Biochemist: Which surface of the target does this minibinder cover? The target is a RidA family protein from Flavobacterium sp.

Target sequence: MSNRKFITTGVNIPKTSAPISQAVVAGNYCHISGQISVDSEGKFIDGTIEEQTELAFNNLLAVLKKTGFSINEIVFIDIAFTNLKDLEFVNPYFDSLFEVARKPARTIYQAAALPAGAKIKVMAIAIKDNI

Starting design: DDDSEIFVRIAVHEYKNGKFVVYLNVFEDDDGAVELLKSYRASNIPDGDTVEFHVTDLPGADDFDVDVKVKAN

This is the structural model for those sequences.
């Protein structure tokens, strides 16, 4: 099917030299590439787990907005940490983003390393009921 | 007034050390399309304290303040 949409650039979407799309929309599915704590130029911004989480999710949400999908359409979140103890600092932020009755499915794991030495990397899948 | 609305979501969490974190998120709901406009965090808040958030720089909306009192259950 030739109806896929590939999102590579946009307002507030981090630039990347990596060989990826920031998101791919296929039918009613939206897949968003993993996001870390980078500014709009793709420069890694170090900081506390809370600071990196906020920027990583801001990047994810900026990509989501460009796709035409909404936060309330996110159904799945993958969160990779370099230290699983950081989950306790991320959960309050995660809880703040989603309506109580519509929290997405989630997987959590510890990776040996993340790009640029990031503490956290997040990706999402969103689904629309109709397209 | 049926196009979009501004709303806030507040999350309060007590850490094991007895301190709180408070998130205030400001959203726009445009006919079911929800967008995060601003996110505020106050960390290291003692039990019984009140946190004041000054919400500014919203597109097309006035500034406002939100007070959040935290307390252990």
């Amino acid at each position: 099917m030739s109806n896929r949409k590939f999102i590579t650039t946009g307002v507030n979407i981090p630039k990347t030299s990596a060989p990826i799309s920031q998101a791919v929309v296929a039918g009613n599915y939206c897949h968003i590439s993993g996001q870390i704590s980078v500014d709009s130029e793709g420069k890694f911004i170090d900081g506390t787990i809370e600071e990196q989480t906020e920027l990583a999710f801001n990047n994810l949400l900026a990509v989501l907005k460009k796709t035409g999908f909404s936060i309330n359409e996110i159904v799945f979140i993958d969160i990779a940490f370099t230290n699983l103890k950081d989950l306790e600092f991320v959960n309050p932020y995660f809880d703040s983003l989603f309506e109580v009755a519509r929290k997405p499915a989630r997987t959590i794991y510890q990776a040996a390393a993340l790009p640029a030495g990031a503490k956290i990397k997040v990706m999402a899948i969103a689904i629309k009921d109709n397209i | 007034d049926d196009d979009s609305e501004i709303f806030v979501r507040i999350a309060v969490h007590e850490y094991k050390n007895g301190k709180f974190v408070v998130y205030l998120n400001v959203f726009e709901d445009d006919d079911g399309a929800v967008e995060l406009l601003k996110s505020y965090r106050a960390s290291n808040i003692p039990d019984g304290d009140t946190v004041e958030f000054h919400v500014t720089d919203l597109p097309g909306a006035d500034d406002f303040d939100v007070d959040v009192k935290v307390k252990a259950n």

Structural biologist: A mostly helical face, where the binder's strands meet nonpolar target residues such as I71, F89, P92 and L97, with charged ones such as E54 and K65 nearby. All structures and outcomes here are computed, and no experiment supports any statement about binding. Each mutant alters the binder and is compared with the incumbent, the best design so far.

Biochemist: What does K16S do, in the loop after strand 1?

Structural biologist: The prediction is essentially unchanged. K16 has no lasting partner, whereas serine hydrogen-bonds to target E88, including through its backbone. Binder H13 also gains a bond to target D95, yet the additions bring no clear advantage, and lysine stays.

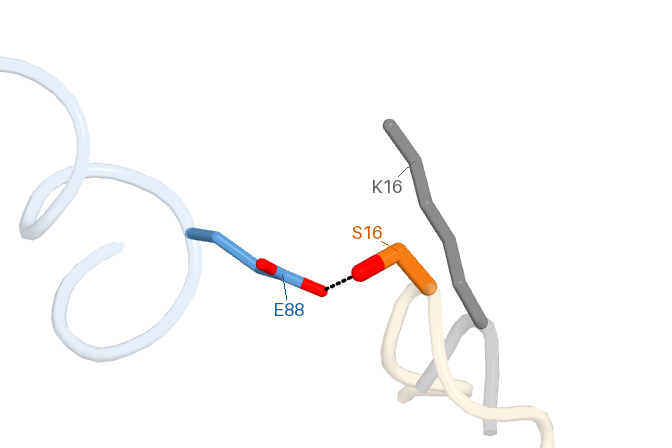
K16S beside target E88, with the old side chain gray, the new one orange and target residues blue. Here and below, any dashes link polar atoms that lie close in one sampled model; only those that persist from model to model count as bonds in the text.

Biochemist: And R9Y, on strand 1?

Structural biologist: It comes out behind in the prediction. Arginine hydrogen-bonds to the backbone of target L97 and lies against F98 and E99. The mutant cannot be placed reliably, so what tyrosine does instead is uncertain.

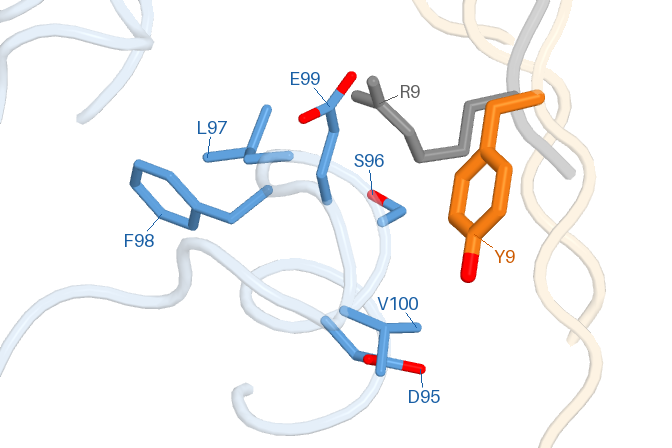
R9Y with target residues D95 through V100.

Biochemist: Further along that strand, what about Y15K?

Structural biologist: A predicted loss. Tyrosine rests on target F89 and P92, while lysine finds no consistent contact. A flexible, charged side chain probably covers that nonpolar patch poorly, and a new salt bridge from binder K16 to target E88 does not compensate.

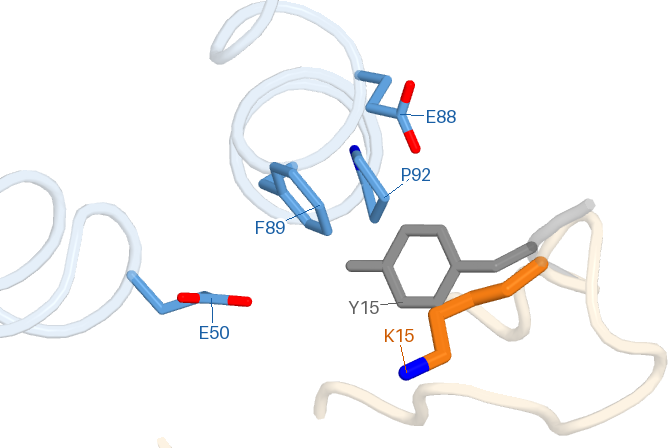
Y15K with target E50, E88, F89 and P92.

Biochemist: How does A33K fare, on strand 3?

Structural biologist: About level in the prediction, so it is not adopted. Alanine only grazes target S70, and lysine merely brushes G68 and S70. Binder V34 loses its backbone bond to S70 at little apparent cost.

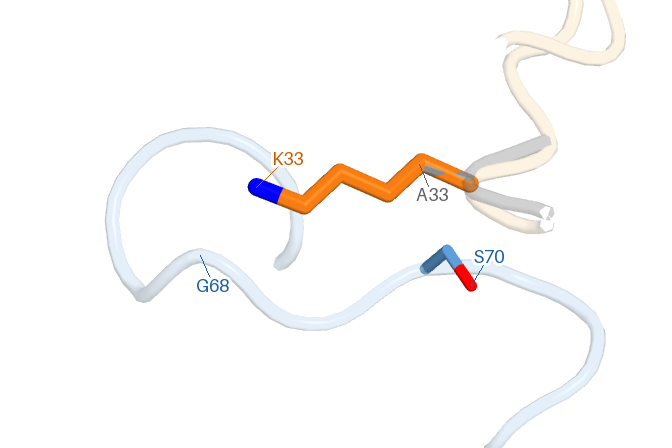
A33K near target G68 and S70.

Biochemist: What happens with A11V, on strand 1?

Structural biologist: It is expected to enhance affinity greatly and becomes the incumbent. Alanine touches target S96; valine reaches both D95 and S96. Binder R9 also settles against S96 and bonds to its backbone. Valine's branched side chain suits a strand and plausibly fills spare room against the helix.

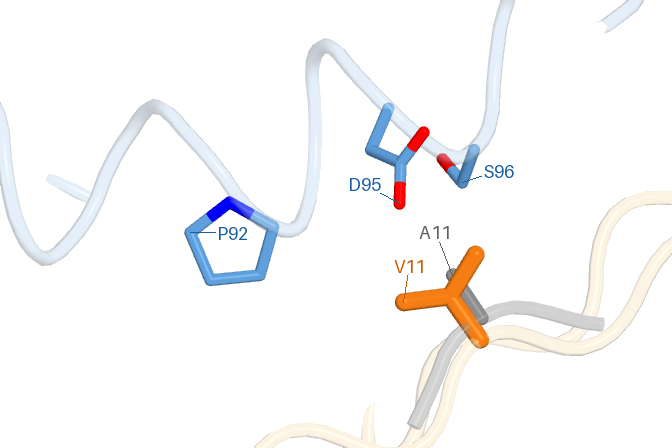
A11V with target P92, D95 and S96.

Biochemist: With valine in place, what of R41F on strand 3?

Structural biologist: It is computed to be strongly unfavorable. Arginine lies against target E50 and forms a salt bridge with E54. Phenylalanine cannot pair with a carboxylate, which may explain the loss, but the mutant's position on the target is too uncertain to read new contacts.

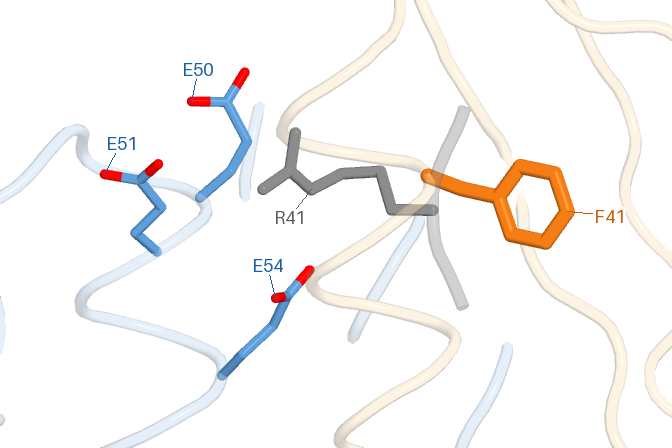
R41F, laid onto the earlier design's pose, with target E50, E51 and E54.

Biochemist: And G32L, in the loop before strand 3?

Structural biologist: A large predicted loss. The glycine backbone hydrogen-bonds to target N72; leucine gives that up and just skims S70. Glycine can adopt backbone angles that are costly for other residues, and this loop may need them. New contacts from binder Y15 and K16 to target E88 do not rescue it.

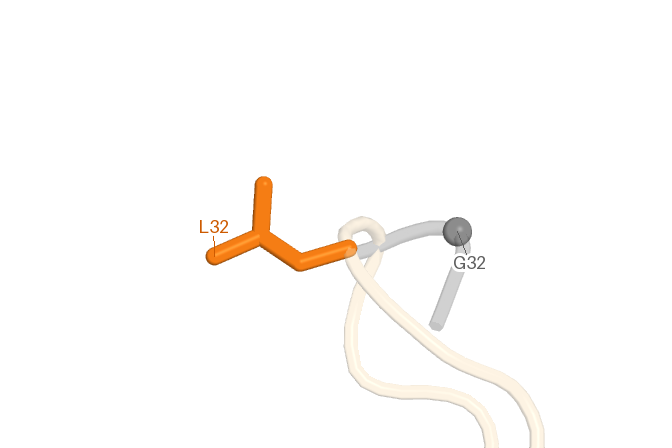
G32L, with no target residue close enough to be drawn.

Biochemist: What does Y23N do on strand 2?

Structural biologist: It is expected to hurt badly. The tyrosine ring spans target P92, Y93 and S96, which the shorter asparagine hardly reaches. Binder R41 also loses its salt bridge to target E54, suggesting that the ring supports the interface beyond its own patch.

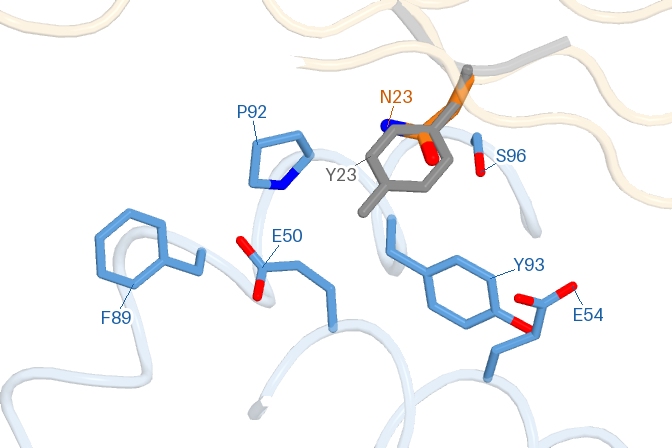
Y23N with target E50, E54, F89, P92, Y93 and S96.

Biochemist: How does R9Y fare now that the binder carries V11?

Structural biologist: This time it comes out far behind in the prediction. Arginine here touches target S96 and bonds to the backbones of S96 and L97, whereas tyrosine only leans on E99. Both losses fit the idea that arginine's long reach and hydrogen-bond donors suit the carbonyls exposed at a helix end.

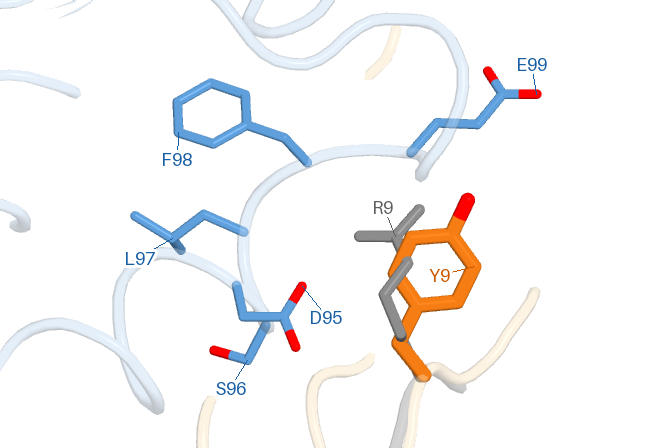
R9Y with target residues D95 through E99.

Biochemist: What about Y15L?

Structural biologist: A predicted gain, making this the incumbent. Tyrosine contacts target F89 and P92; leucine shifts to E88 and F89. Binder K16 now touches E88 and bonds to it through the backbone, while binder Y23 gains a hydrogen bond to target E54. Unlike lysine, leucine keeps nonpolar contact with F89, and its smaller size may let its neighbors settle.

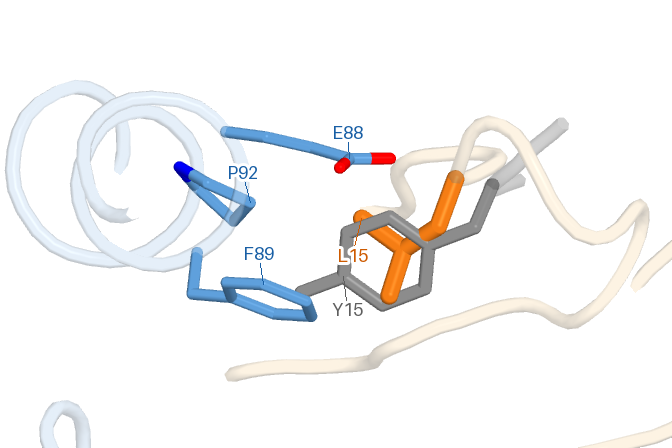
Y15L with target E88, F89 and P92.

Biochemist: And K16S, next to that leucine?

Structural biologist: Again computed to be neutral. Both residues bond to target E88 through the backbone, and serine trades lysine's packing there for another hydrogen bond. The side chain seems to matter little, and K16 remains.

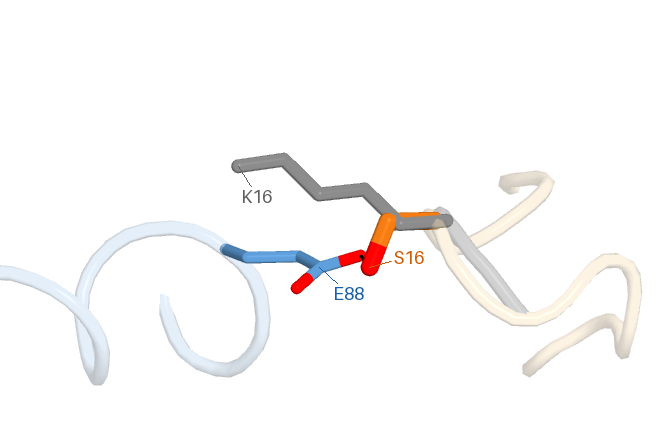
K16S beside target E88.

Biochemist: On strand 2, what does F27Y do?

Structural biologist: It is expected to reduce affinity sharply. Phenylalanine nestles against target I71 and L97. Tyrosine replaces that packing with hydrogen bonds to the backbones of S96 and L97, and binder R9 loses its own bond to L97, though it gains one to target D95. The hydroxyl may draw the ring off its nonpolar seat and compete with the arginine.

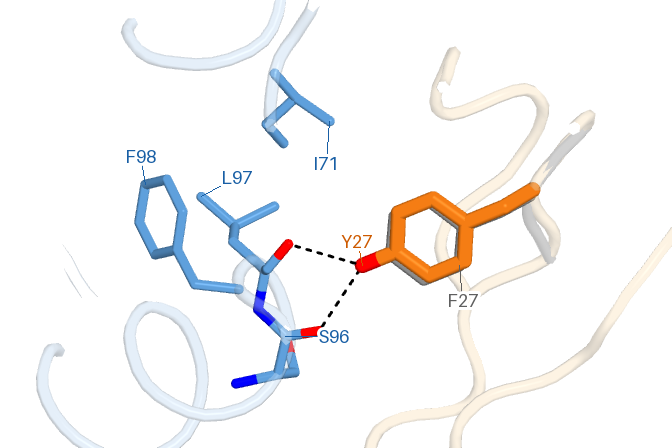
F27Y with target I71, S96, L97 and F98.

Biochemist: And F27S?

Structural biologist: That is computed to be very unfavorable too. Serine makes no lasting contact, and binder R9 again loses its bond to target L97. Both replacements abandon the packing against target I71 and L97, so that hydrophobic contact is probably what counts.

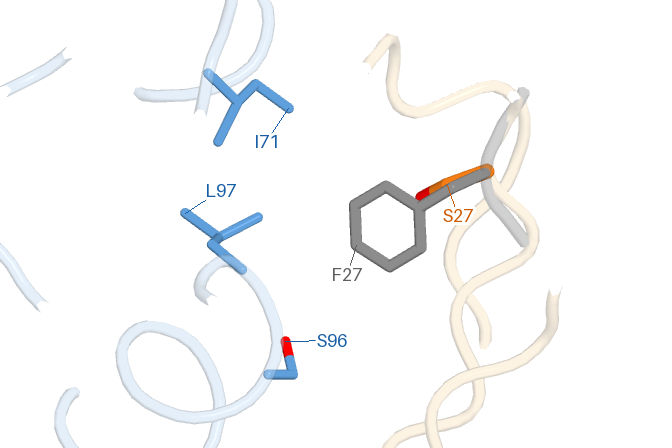
F27S with target I71, S96 and L97.

Biochemist: What comes of S39T, on strand 3?

Structural biologist: No real change is predicted. Serine is at the fringe of target Y93, and threonine, with its extra methyl group, makes fuller contact. That is apparently too little to displace the incumbent.

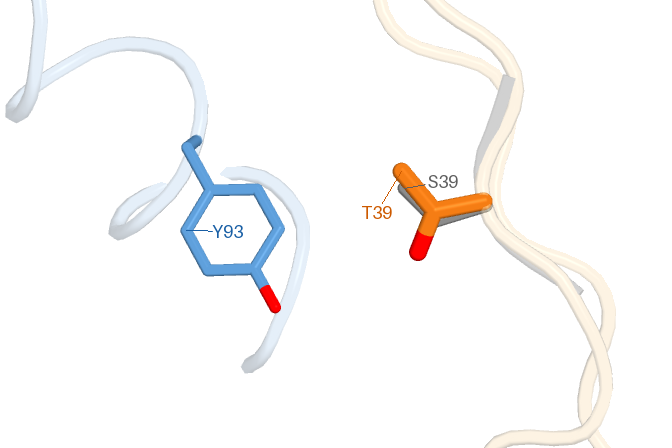
S39T beside target Y93.

Biochemist: What about A72P, near the binder's C-terminus?

Structural biologist: The prediction puts it level with the incumbent, which stays. Neither alanine nor proline engages the target, and this loop seems to tolerate the stiffer backbone.

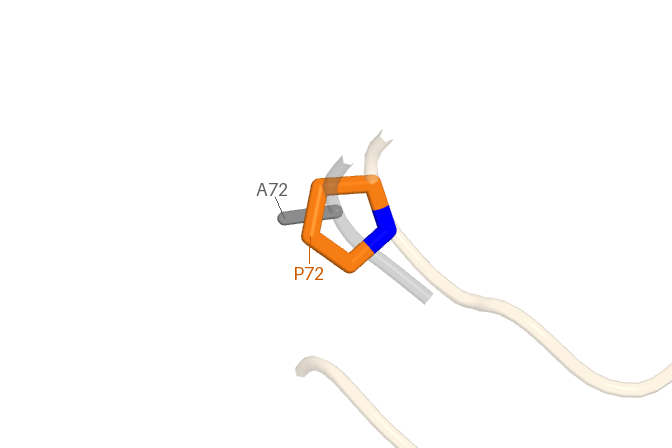
A72P, with no target residue near enough to be shown.

Biochemist: And D49R, on strand 4?

Structural biologist: It is expected to make little difference and is not kept. The charge reverses, but neither side chain has a regular partner on the target, so arginine presumably has nothing to exploit.

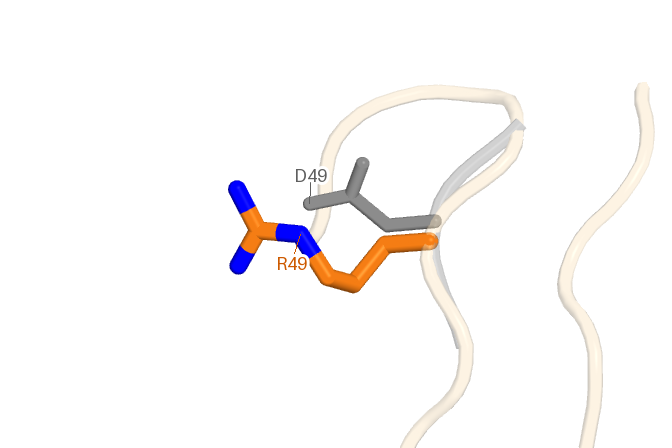
D49R, with no target residue within drawing range.

Biochemist: What does H13Q do, on strand 1?

Structural biologist: It comes out behind in the prediction. Histidine lies against target P92 and D95 and hydrogen-bonds to D95. Glutamine keeps only the P92 contact, although binder V11 now touches P92 too. The rigid ring probably presents its donor to the aspartate better than a flexible amide does.

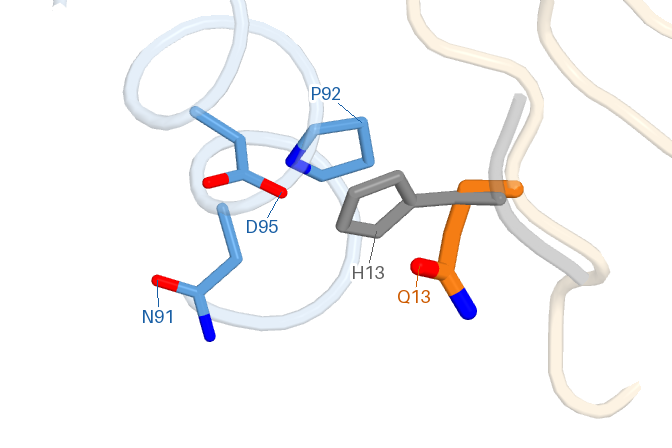
H13Q with target N91, P92 and D95.

Biochemist: Which design is best overall, then?

Structural biologist: The one carrying A11V+Y15L. It comes out far ahead of the start in the prediction, with a confidently modelled interface.

Final design: DDDSEIFVRIVVHELKNGKFVVYLNVFEDDDGAVELLKSYRASNIPDGDTVEFHVTDLPGADDFDVDVKVKAN

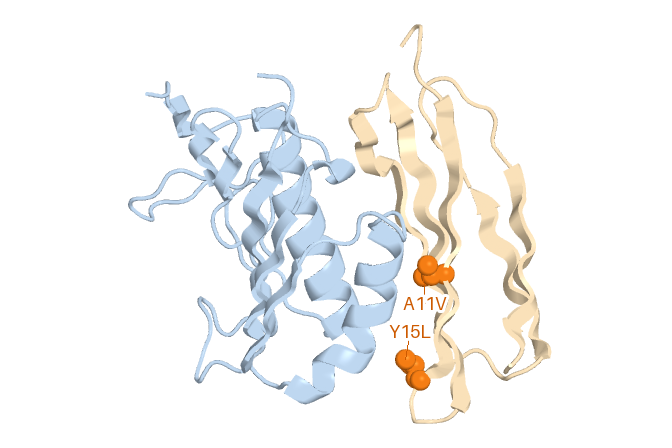
The whole final complex, with the target pale blue, the binder pale orange and the side chains that differ from the start as orange spheres.

Biochemist: So what does this target want from a binder?

Structural biologist: The predictions favor well-fitted nonpolar packing flanked by specific polar partners. On the binder, that means valine at 11 against target D95 and S96, leucine at 15 against E88 and F89, a tyrosine ring at 23 across P92, Y93 and S96, and phenylalanine at 27 against I71 and L97.

Around these, they favor binder R9 for the backbone of target S96 and L97, binder H13 for target D95, binder R41 for target E54, and binder G32 for its backbone bond to target N72. Binder V21, N25, V34, E35 and L36 also make contacts, but no mutant tests them. Binder positions 16, 33, 39, 49 and 72 tolerate the substitutions tried without a predicted gain.

The predictions argue against aromatic replacements for either arginine, lysine at 15, glutamine at 13, bulk at 32, a small polar residue at 23 or 27, and even an added hydroxyl on the ring at 27.